# Interface edits in a minibinder against a Burkholderia Lrp/AsnC regulator

Target, a Burkholderia Lrp/AsnC family transcriptional regulator: MKRLRDERYIQQDVAVVDPNKVGLPLTMLVLVQVERERVDLLDEFKRFLKSLPEVMQCYVVTGRADFVLMIAMRDIDHYEEFSTRVFRQHHNIRHFETMVVMSRVKVGLSLPIGCD

Starting binder, 93 residues: MINIMIKRGNVLILTAELNEPGRRPFSQTLYVPLNVPPGDPPPKGWPIPVTKEDLEKKLQEFLDKIKEEVPDISEKALKYVRLFLRMAKKMFQ

Predicted structure:
């Protein structure tokens, strides 16, 4: 394993944690549409999203949305505050949609290396 | 003004859209799963135009309508509906 890290095949080691046991039982998927697609505004928003500890994953995507976020929340009051701070008050957000994760059927970052 | 739409099946799709002169257009949507089997005809969506003056009344009527149309709605789902209503109220701030 040490050689794989030195050659940057392995980017990080993480434990998969039960979110209920660490006080973050609410997982949500958020799709975001920006108003203006200027490179400087998008880069600013990417840097902002990268700084947020609530955001577990963030992707720029094709399709009806510009960004897809996986977020972890303590409760719905936390989500309300987070969404106001991150989306409603942001100058370049036109629309956001939130889906509540009902079940974490499979969670991990494993790649199907050598699987058939 | 806030327009709130409901779509049905085994999911409520709640959308609030801000259309106020002099303000940037903005909307938000919350998908609330229902813990009931899908019925024969799904409930119809209700666009509900609201103004700042009738906001509280219209949002209460919206909540009453959801309970009427989905009488078996779970407390978990209602919790998300109430969250959405609080967020929609804040859109005028």
């Amino acid at each position: 394993m040490k050689r794989l890290r030195d050659e940057r095949y392995i980017q990080q080691d993480v434990a998969v944690v039960d979110p209920n046991k660490v006080g973050l039982p609410l997982t949500m998927l958020v799709l975001v549409q920006v108003e203006r697609e200027r490179v400087d505004l998008l880069d600013e928003f990417k840097r902002f999203l990268k700084s947020l500890p609530e955001v577990m994953q963030c992707y720029v995507v094709t399709g009806r949305a510009d960004f897809v976020l996986m977020i972890a929340m303590r409760d719905i009051d936390h989500y309300e505050e987070f969404s106001t701070r991150v989306f409603r008050q942001h100058h370049n957000i036109r629309h956001f949609e939130t889906m509540v994760v009902m079940s974490r059927v499979k969670v991990g970052l494993s790649l199907p290396i050598g699987c058939d | 003004m806030i327009n709130i739409m409901i779509k049905r099946g085994n999911v409520l799709i709640l959308t609030a859209e801000l259309n106020e002169p002099g303000r940037r257009p903005f909307s938000q949507t919350l998908y609330v799963p229902l813990n009931v089997p899908p019925g024969d005809p799904p409930p119809k969506g209700w666009p509900i135009p609201v103004t700042k003056e009738d906001l509280e009344k219209k949002l209460q009527e919206f909540l009453d309508k959801i309970k009427e149309e989905v009488p078996d709605i779970s407390e978990k789902a209602l919790k998300y509906v109430r969250l959405f209503l609080r967020m929609a109220k804040k859109m005028f701030q």

The binder's third strand pairs with the target strand running from Arg94 to Val100. Its second helix faces the target's helical residues between Ile76 and Arg88, and a binder loop reaches target His90 to Ile93. All structures and outcomes here are computed predictions, unverified by experiment. Each variant is compared with the parent, the best design so far.

## F26I+S27T+Y31R

Binder Phe26 rests against target Arg88, Ile93 and Phe96, while Ser27 and Tyr31 hydrogen-bond to target His95 and Glu97, respectively. Modeling suggests that these edits greatly loosen binding. No reliable complex emerges, so the cause is unresolved.

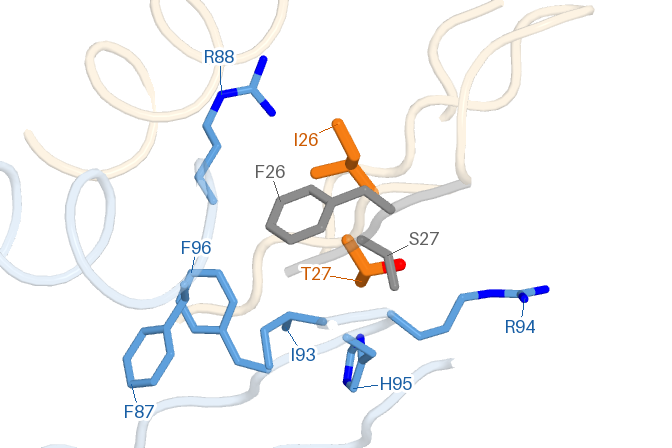
F26I+S27T overlaid on the parent's pose near target Ile93, His95 and Phe96, with old side chains gray, new ones orange and target residues blue. Dashes in these pictures mark polar contacts in a single prediction; the text counts only contacts that most of the models share.

## R24K+Y80H+R86T

Binder Arg24 hydrogen-bonds to the target loop's backbone, Tyr80 touches target Ile76 and Val100, and Arg86 forms salt bridges with target Asp77 and Glu80. The predicted interaction is much weaker. The binder's placement is uncertain, though threonine cannot reproduce arginine's salt bridges.

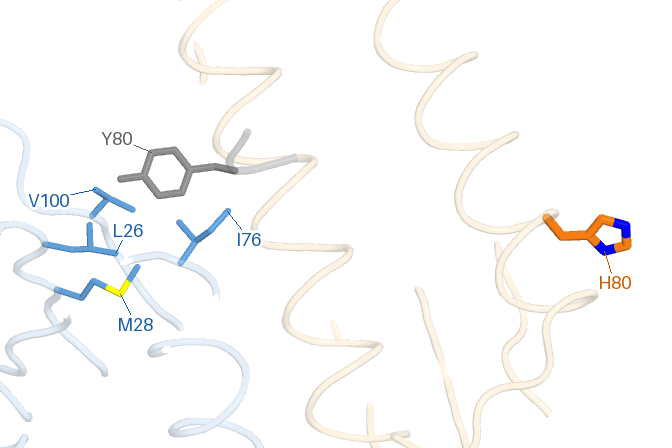
Y80H overlaid on the parent's pose near target Ile76 and Val100.

## F26Y+P33V+Y80F

Binder Phe26, beside target Ile93, gains a hydroxyl, Tyr80, beside target Ile76, loses one, and Pro33, against target Met102, becomes valine. Predicted binding falls sharply. Despite the modest chemical changes, the model cannot settle on a complex.

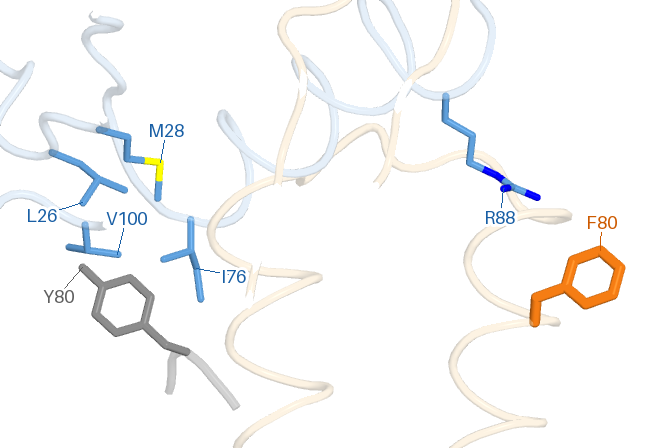
Y80F overlaid on the parent's pose near target Met28, Ile76 and Val100.

## K57E+D72N+K79E

Of these binder residues, only Lys79 steadily contacts the target, at Ile76. The computed effect on binding is favorable, and this variant becomes the parent. Glu79 only grazes target Ile76 and the other positions stay off the interface, so contacts do not explain the gain.

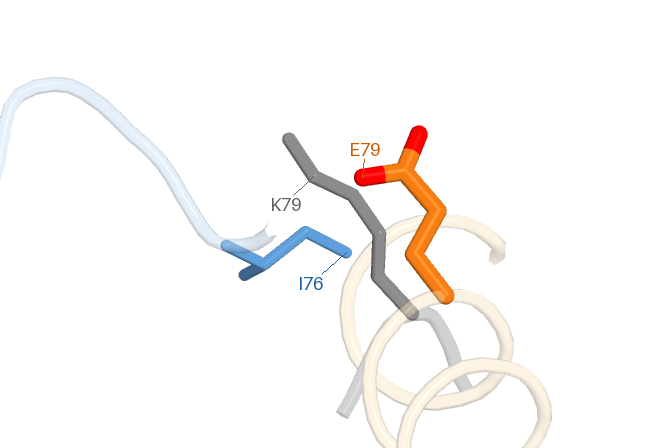
K79E beside target Ile76.

## N3L+P47S+P49D

Binder Asn3, Pro47 and Pro49 lie in strands without stable target contacts. The modeled complex suggests tighter binding, and these edits join the previous ones in the parent.

The new residues also stay off the interface. Binder Glu79 settles against target Ile76 and Lys90 against target Arg88, while Arg24 loses its bond to target His90 and Leu83 leaves target Ile76. Any benefit is probably indirect, perhaps through the binder's fold.

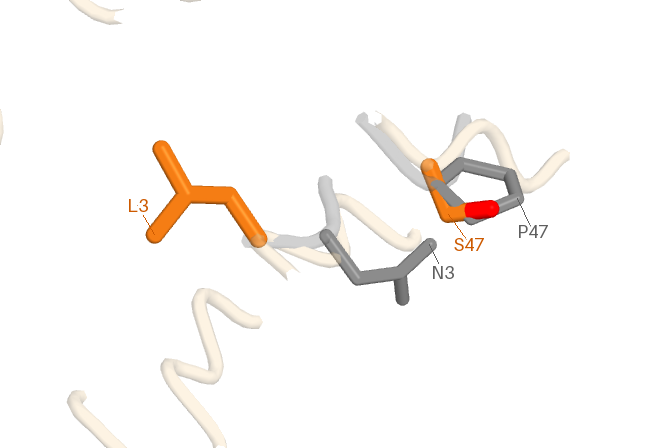
N3L+P47S, with no target residue close enough to draw.

## F26Y+R86L+K90Y

Binder Phe26 touches target Ile93 and Phe96, and both Arg86 and Lys90 form salt bridges with target Glu80. The predicted interaction weakens greatly. Tyr26 loses target Phe96, the helix loses its salt bridges, and Arg24 releases target His91. Lost charge pairing and poorer nonpolar packing may both contribute.

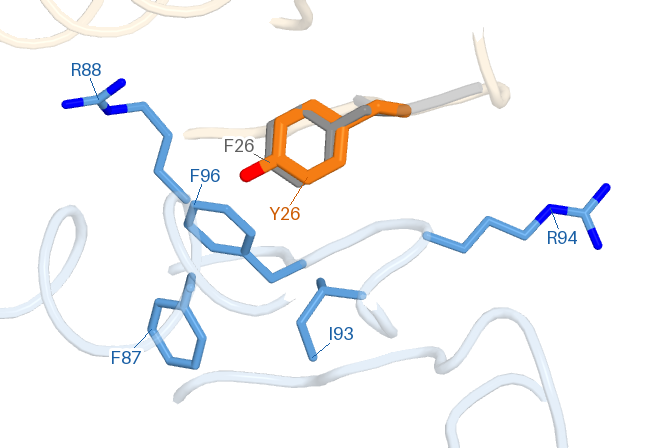
F26Y near target Ile93 and Phe96.

## E79Q+Y80I+R86E

Binder Glu79 and Tyr80 share target Ile76, and Arg86 pairs with target Asp77 and Glu80. Predicted binding drops steeply. Gln79 keeps its contact, but Ile80 no longer reaches target Val100 and Glu86 disengages. A carboxylate probably suits this acidic patch poorly.

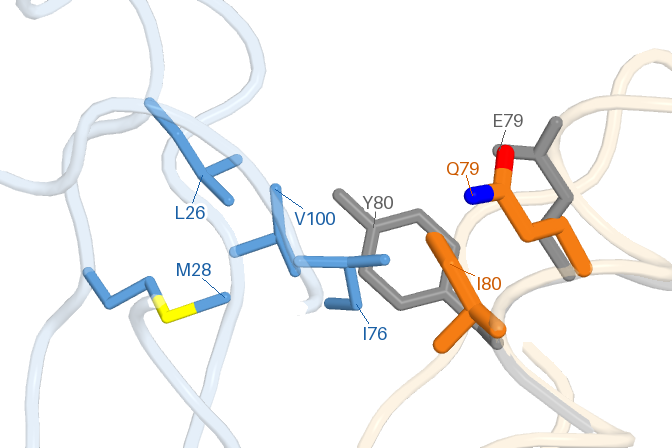
Y80I+E79Q near target Ile76 and Val100.

## I4T+Y31R+M87Q

Binder Ile4 is off the interface, Tyr31 contacts target Glu97 and Met99, and Met87 touches target Tyr79. The computed effect is neutral, so the parent stays.

Arg31 preserves the strand pairing and packing while forming a salt bridge with target Glu97. Gln87 trades target Tyr79 for hydrogen bonds to target Ser83 and Arg88. These exchanges appear roughly even, suggesting that F26I or S27T drove the first variant's loss.

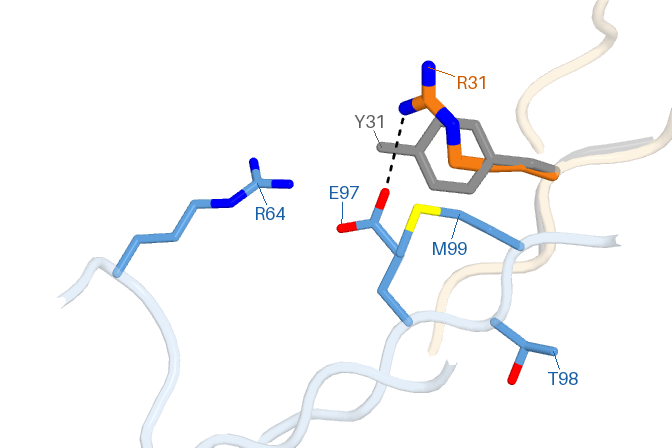
Y31R near target Glu97 and Met99.

## T29Y+M87F+K90Q

Binder Thr29 lies against target Glu97, Met87 against target Tyr79, and Lys90 pairs with target Glu80. Modeling suggests looser binding. Tyr29 adds contact with target His95 and Phe87 with target Glu80 and Ser83, but Gln90 has no salt bridge. Added bulk may not compensate for the lost charge.

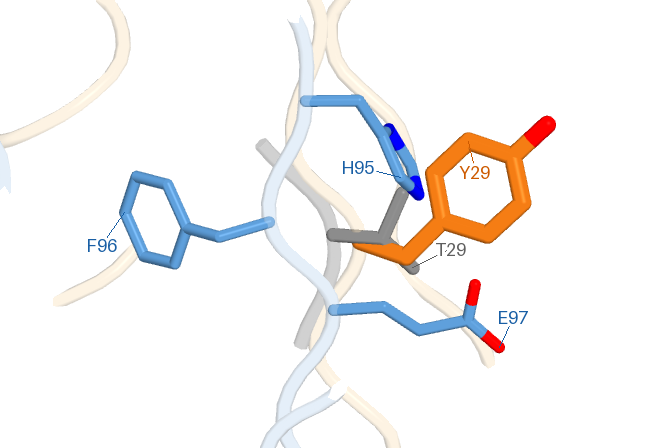
T29Y near target His95 and Glu97.

## P25H+M87D+M91Q

Binder Pro25 rests on target Arg94, Met87 touches target Tyr79, and Met91 skims target Arg88. The predicted interaction weakens. His25 and Gln91 make only marginal contact. Asp87 forms a salt bridge with target Arg88 but sits near target Glu80, where repulsion may offset it.

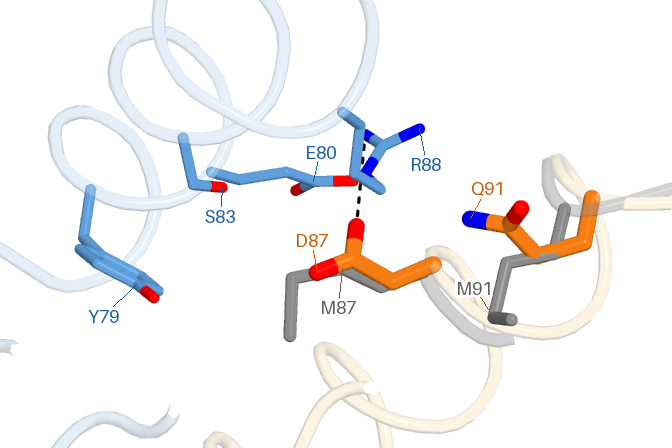
M87D+M91Q near target Glu80 and Arg88.

## P25S+Y31H+P33A

Binder Pro25 contacts target Arg94, Tyr31 target Glu97 and Met99, and Pro33 target Val100 and Met102. Predicted binding declines. His31 keeps tyrosine's contacts, but Ser25 only brushes target Arg94 and Ala33 loses target Val100. The binder shifts, taking Glu79 and Tyr80 off target Ile76. The prolines may help position the strand.

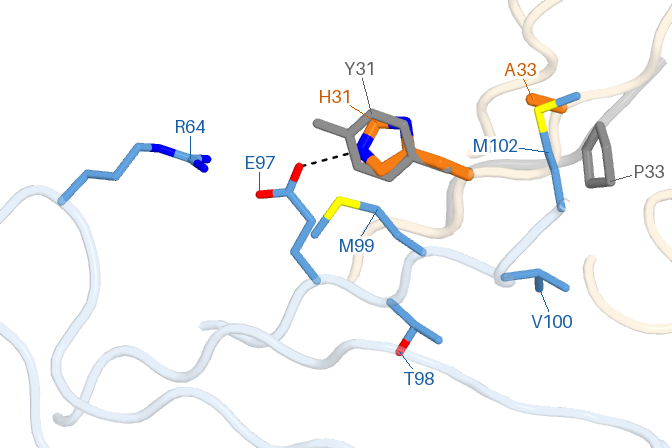
Y31H+P33A near target Glu97, Val100 and Met102.

## T29R+Y80D+L83N

Binder Thr29 touches target Glu97, Tyr80 target Ile76 and Val100, and Leu83 target Tyr79 and Glu80. The computed effect is strongly detrimental. Arg29 pairs with target Glu97 but approaches the like-charged target Arg64. Asp80 loses target Val100, and Asn83 gains hydrogen bonds but loses target Tyr79. Small polar residues probably cover this nonpolar surface poorly.

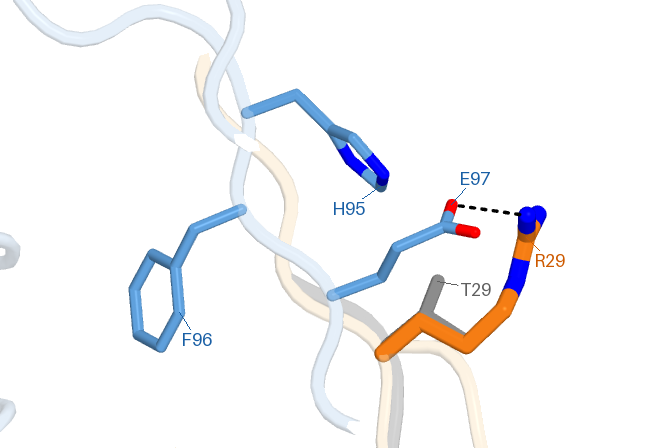
T29R near target His95 and Glu97.

## F26A+S27H+M87F

Binder Phe26 contacts target Ile93 and Phe96, Ser27 hydrogen-bonds to target Arg94, His95 and Phe96, and Met87 touches target Tyr79. Modeling suggests much looser binding. Although binder Phe87 broadens its contacts, Ala26 loses the nonpolar packing, His27 loses the hydrogen bonds, and Arg24 and Pro25 detach. This end of the strand appears to peel away.

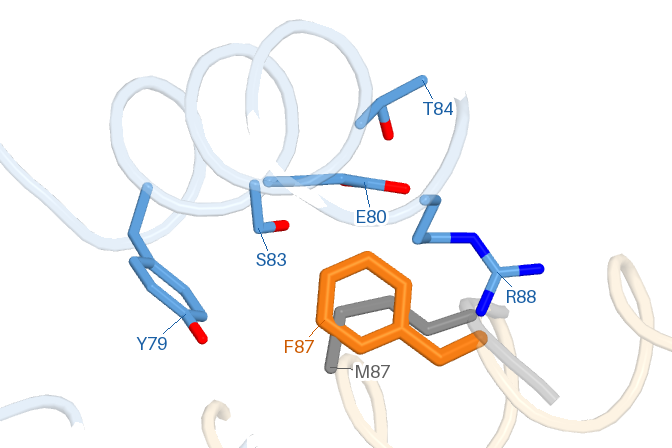
M87F near target Tyr79, Glu80 and Arg88.

## R24N+F26R+R86Y

Binder Arg24 holds target His91, Phe26 meets target Ile93 and Phe96, and Arg86 pairs with target Asp77 and Glu80. The predicted interaction is far weaker. Asn24 touches target Glu35 instead, Arg26 leaves the nonpolar patch, and Tyr86 substitutes a hydrogen bond to target Glu80 for the salt bridges. Each loss could contribute.

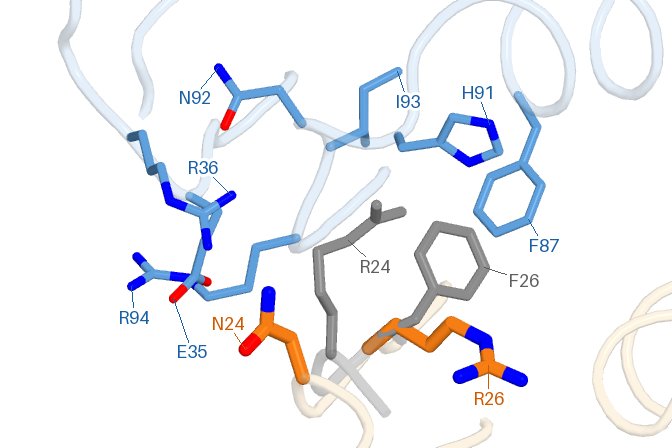
R24N+F26R near target Glu35, His91 and Ile93.

## R24Y+Q28D+P33Q

Binder Arg24 contacts target His91, Gln28 target Phe96, and Pro33 target Val100 and Met102. Predicted binding falls a long way. With no dependable model of the complex, the loss cannot be traced to particular contacts.

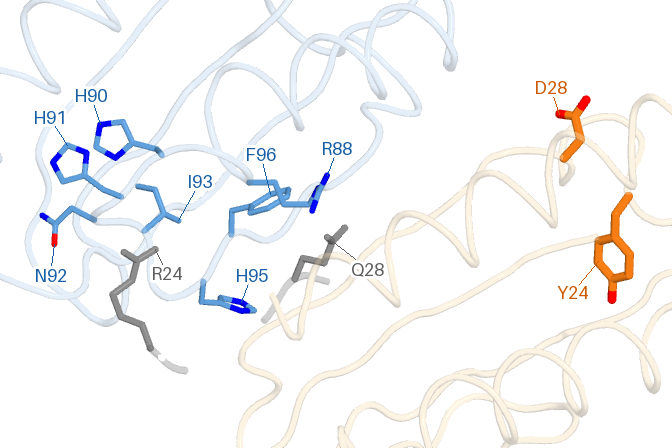
R24Y+Q28D overlaid on the parent's pose near target His91 and Phe96.

## Y31R+Y80F+F84H

Binder Tyr31 hydrogen-bonds to target Glu97, Tyr80 touches target Ile76 and Val100, and Phe84 has no lasting target contact. The computed effect is neutral, and the parent is retained.

Arg31 again pairs with target Glu97, while Phe80 keeps tyrosine's contacts and adds target Met28. The hydroxyl at position 80 seems dispensable, pointing to F26Y or P33V in the third variant's loss.

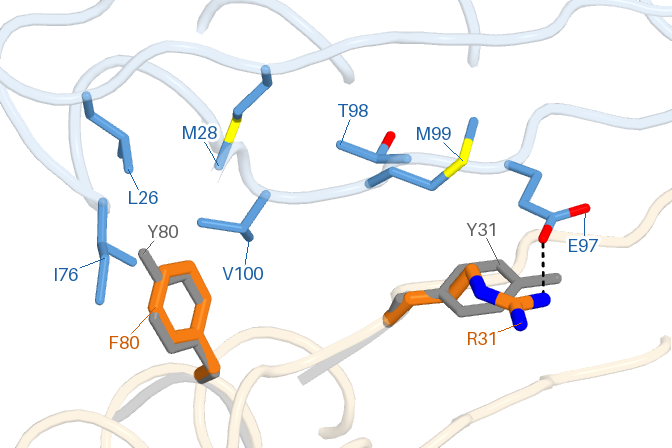
Y31R+Y80F near target Met28, Ile76, Glu97 and Val100.

## S27H+E79M+K90E

Binder Ser27 hydrogen-bonds to target His95, Glu79 touches target Ile76, and Lys90 pairs with target Glu80. Modeling suggests looser binding. Met79 keeps its contact, and His27 retains backbone pairing but no longer hydrogen-bonds to target His95. Glu90 pairs with target Arg88 yet lies near target Glu80. Like Asp87, it may pay for that proximity.

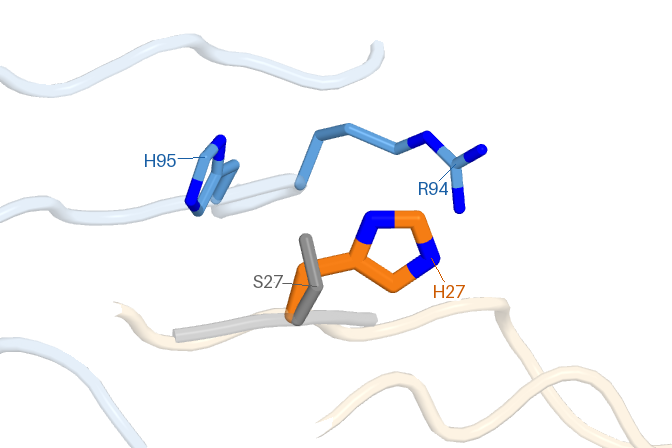
S27H near target Arg94 and His95.

## The final design

The best design carries N3L+P47S+P49D+K57E+D72N+K79E. It is predicted to bind far better than the start, with a confidently modeled interface.

Final sequence: MILIMIKRGNVLILTAELNEPGRRPFSQTLYVPLNVPPGDPPPKGWSIDVTKEDLEEKLQEFLDKIKEEVPNISEKALEYVRLFLRMAKKMFQ

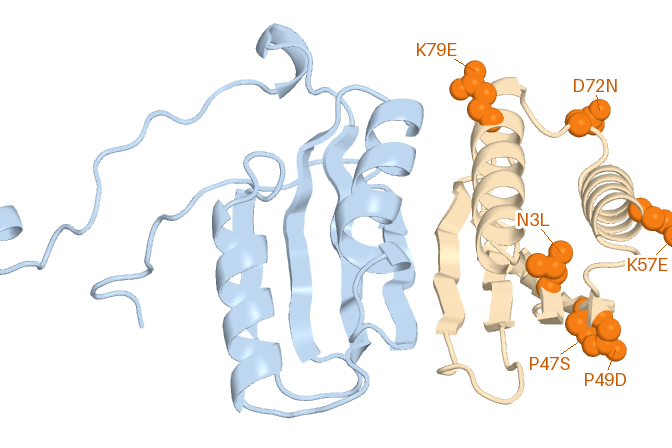
The final complex, with the target pale blue, the binder pale orange and the changed side chains as orange spheres.

## What the target wants from a binder

The predictions favor preserving the starting interface, since the gains come from edits mostly outside it. Edits always come in groups, so individual preferences are inferences.

Binder residues 27, 29 and 31 carry the backbone pairing with the target strand. The models favor small polar Ser27 and Thr29, and either tyrosine or arginine at 31, facing target Glu97. Phe26 covers target Ile93 and Phe96, and Arg24 holds the target loop. Every variant replacing either is predicted to bind far worse. Pro25 and Pro33 also appear worth keeping.

On the binder helix, the predictions favor tyrosine or phenylalanine at 80, against target Ile76 and Val100, and leucine at 83, against target Tyr79. Position 87 accepts methionine or glutamine. Positively charged Arg86 and Lys90 complement the acidic patch of target Asp77 and Glu80. The models disfavor acidic residues at 86, 87 or 90, smaller side chains at 80, and new polar contacts gained at the expense of nonpolar packing.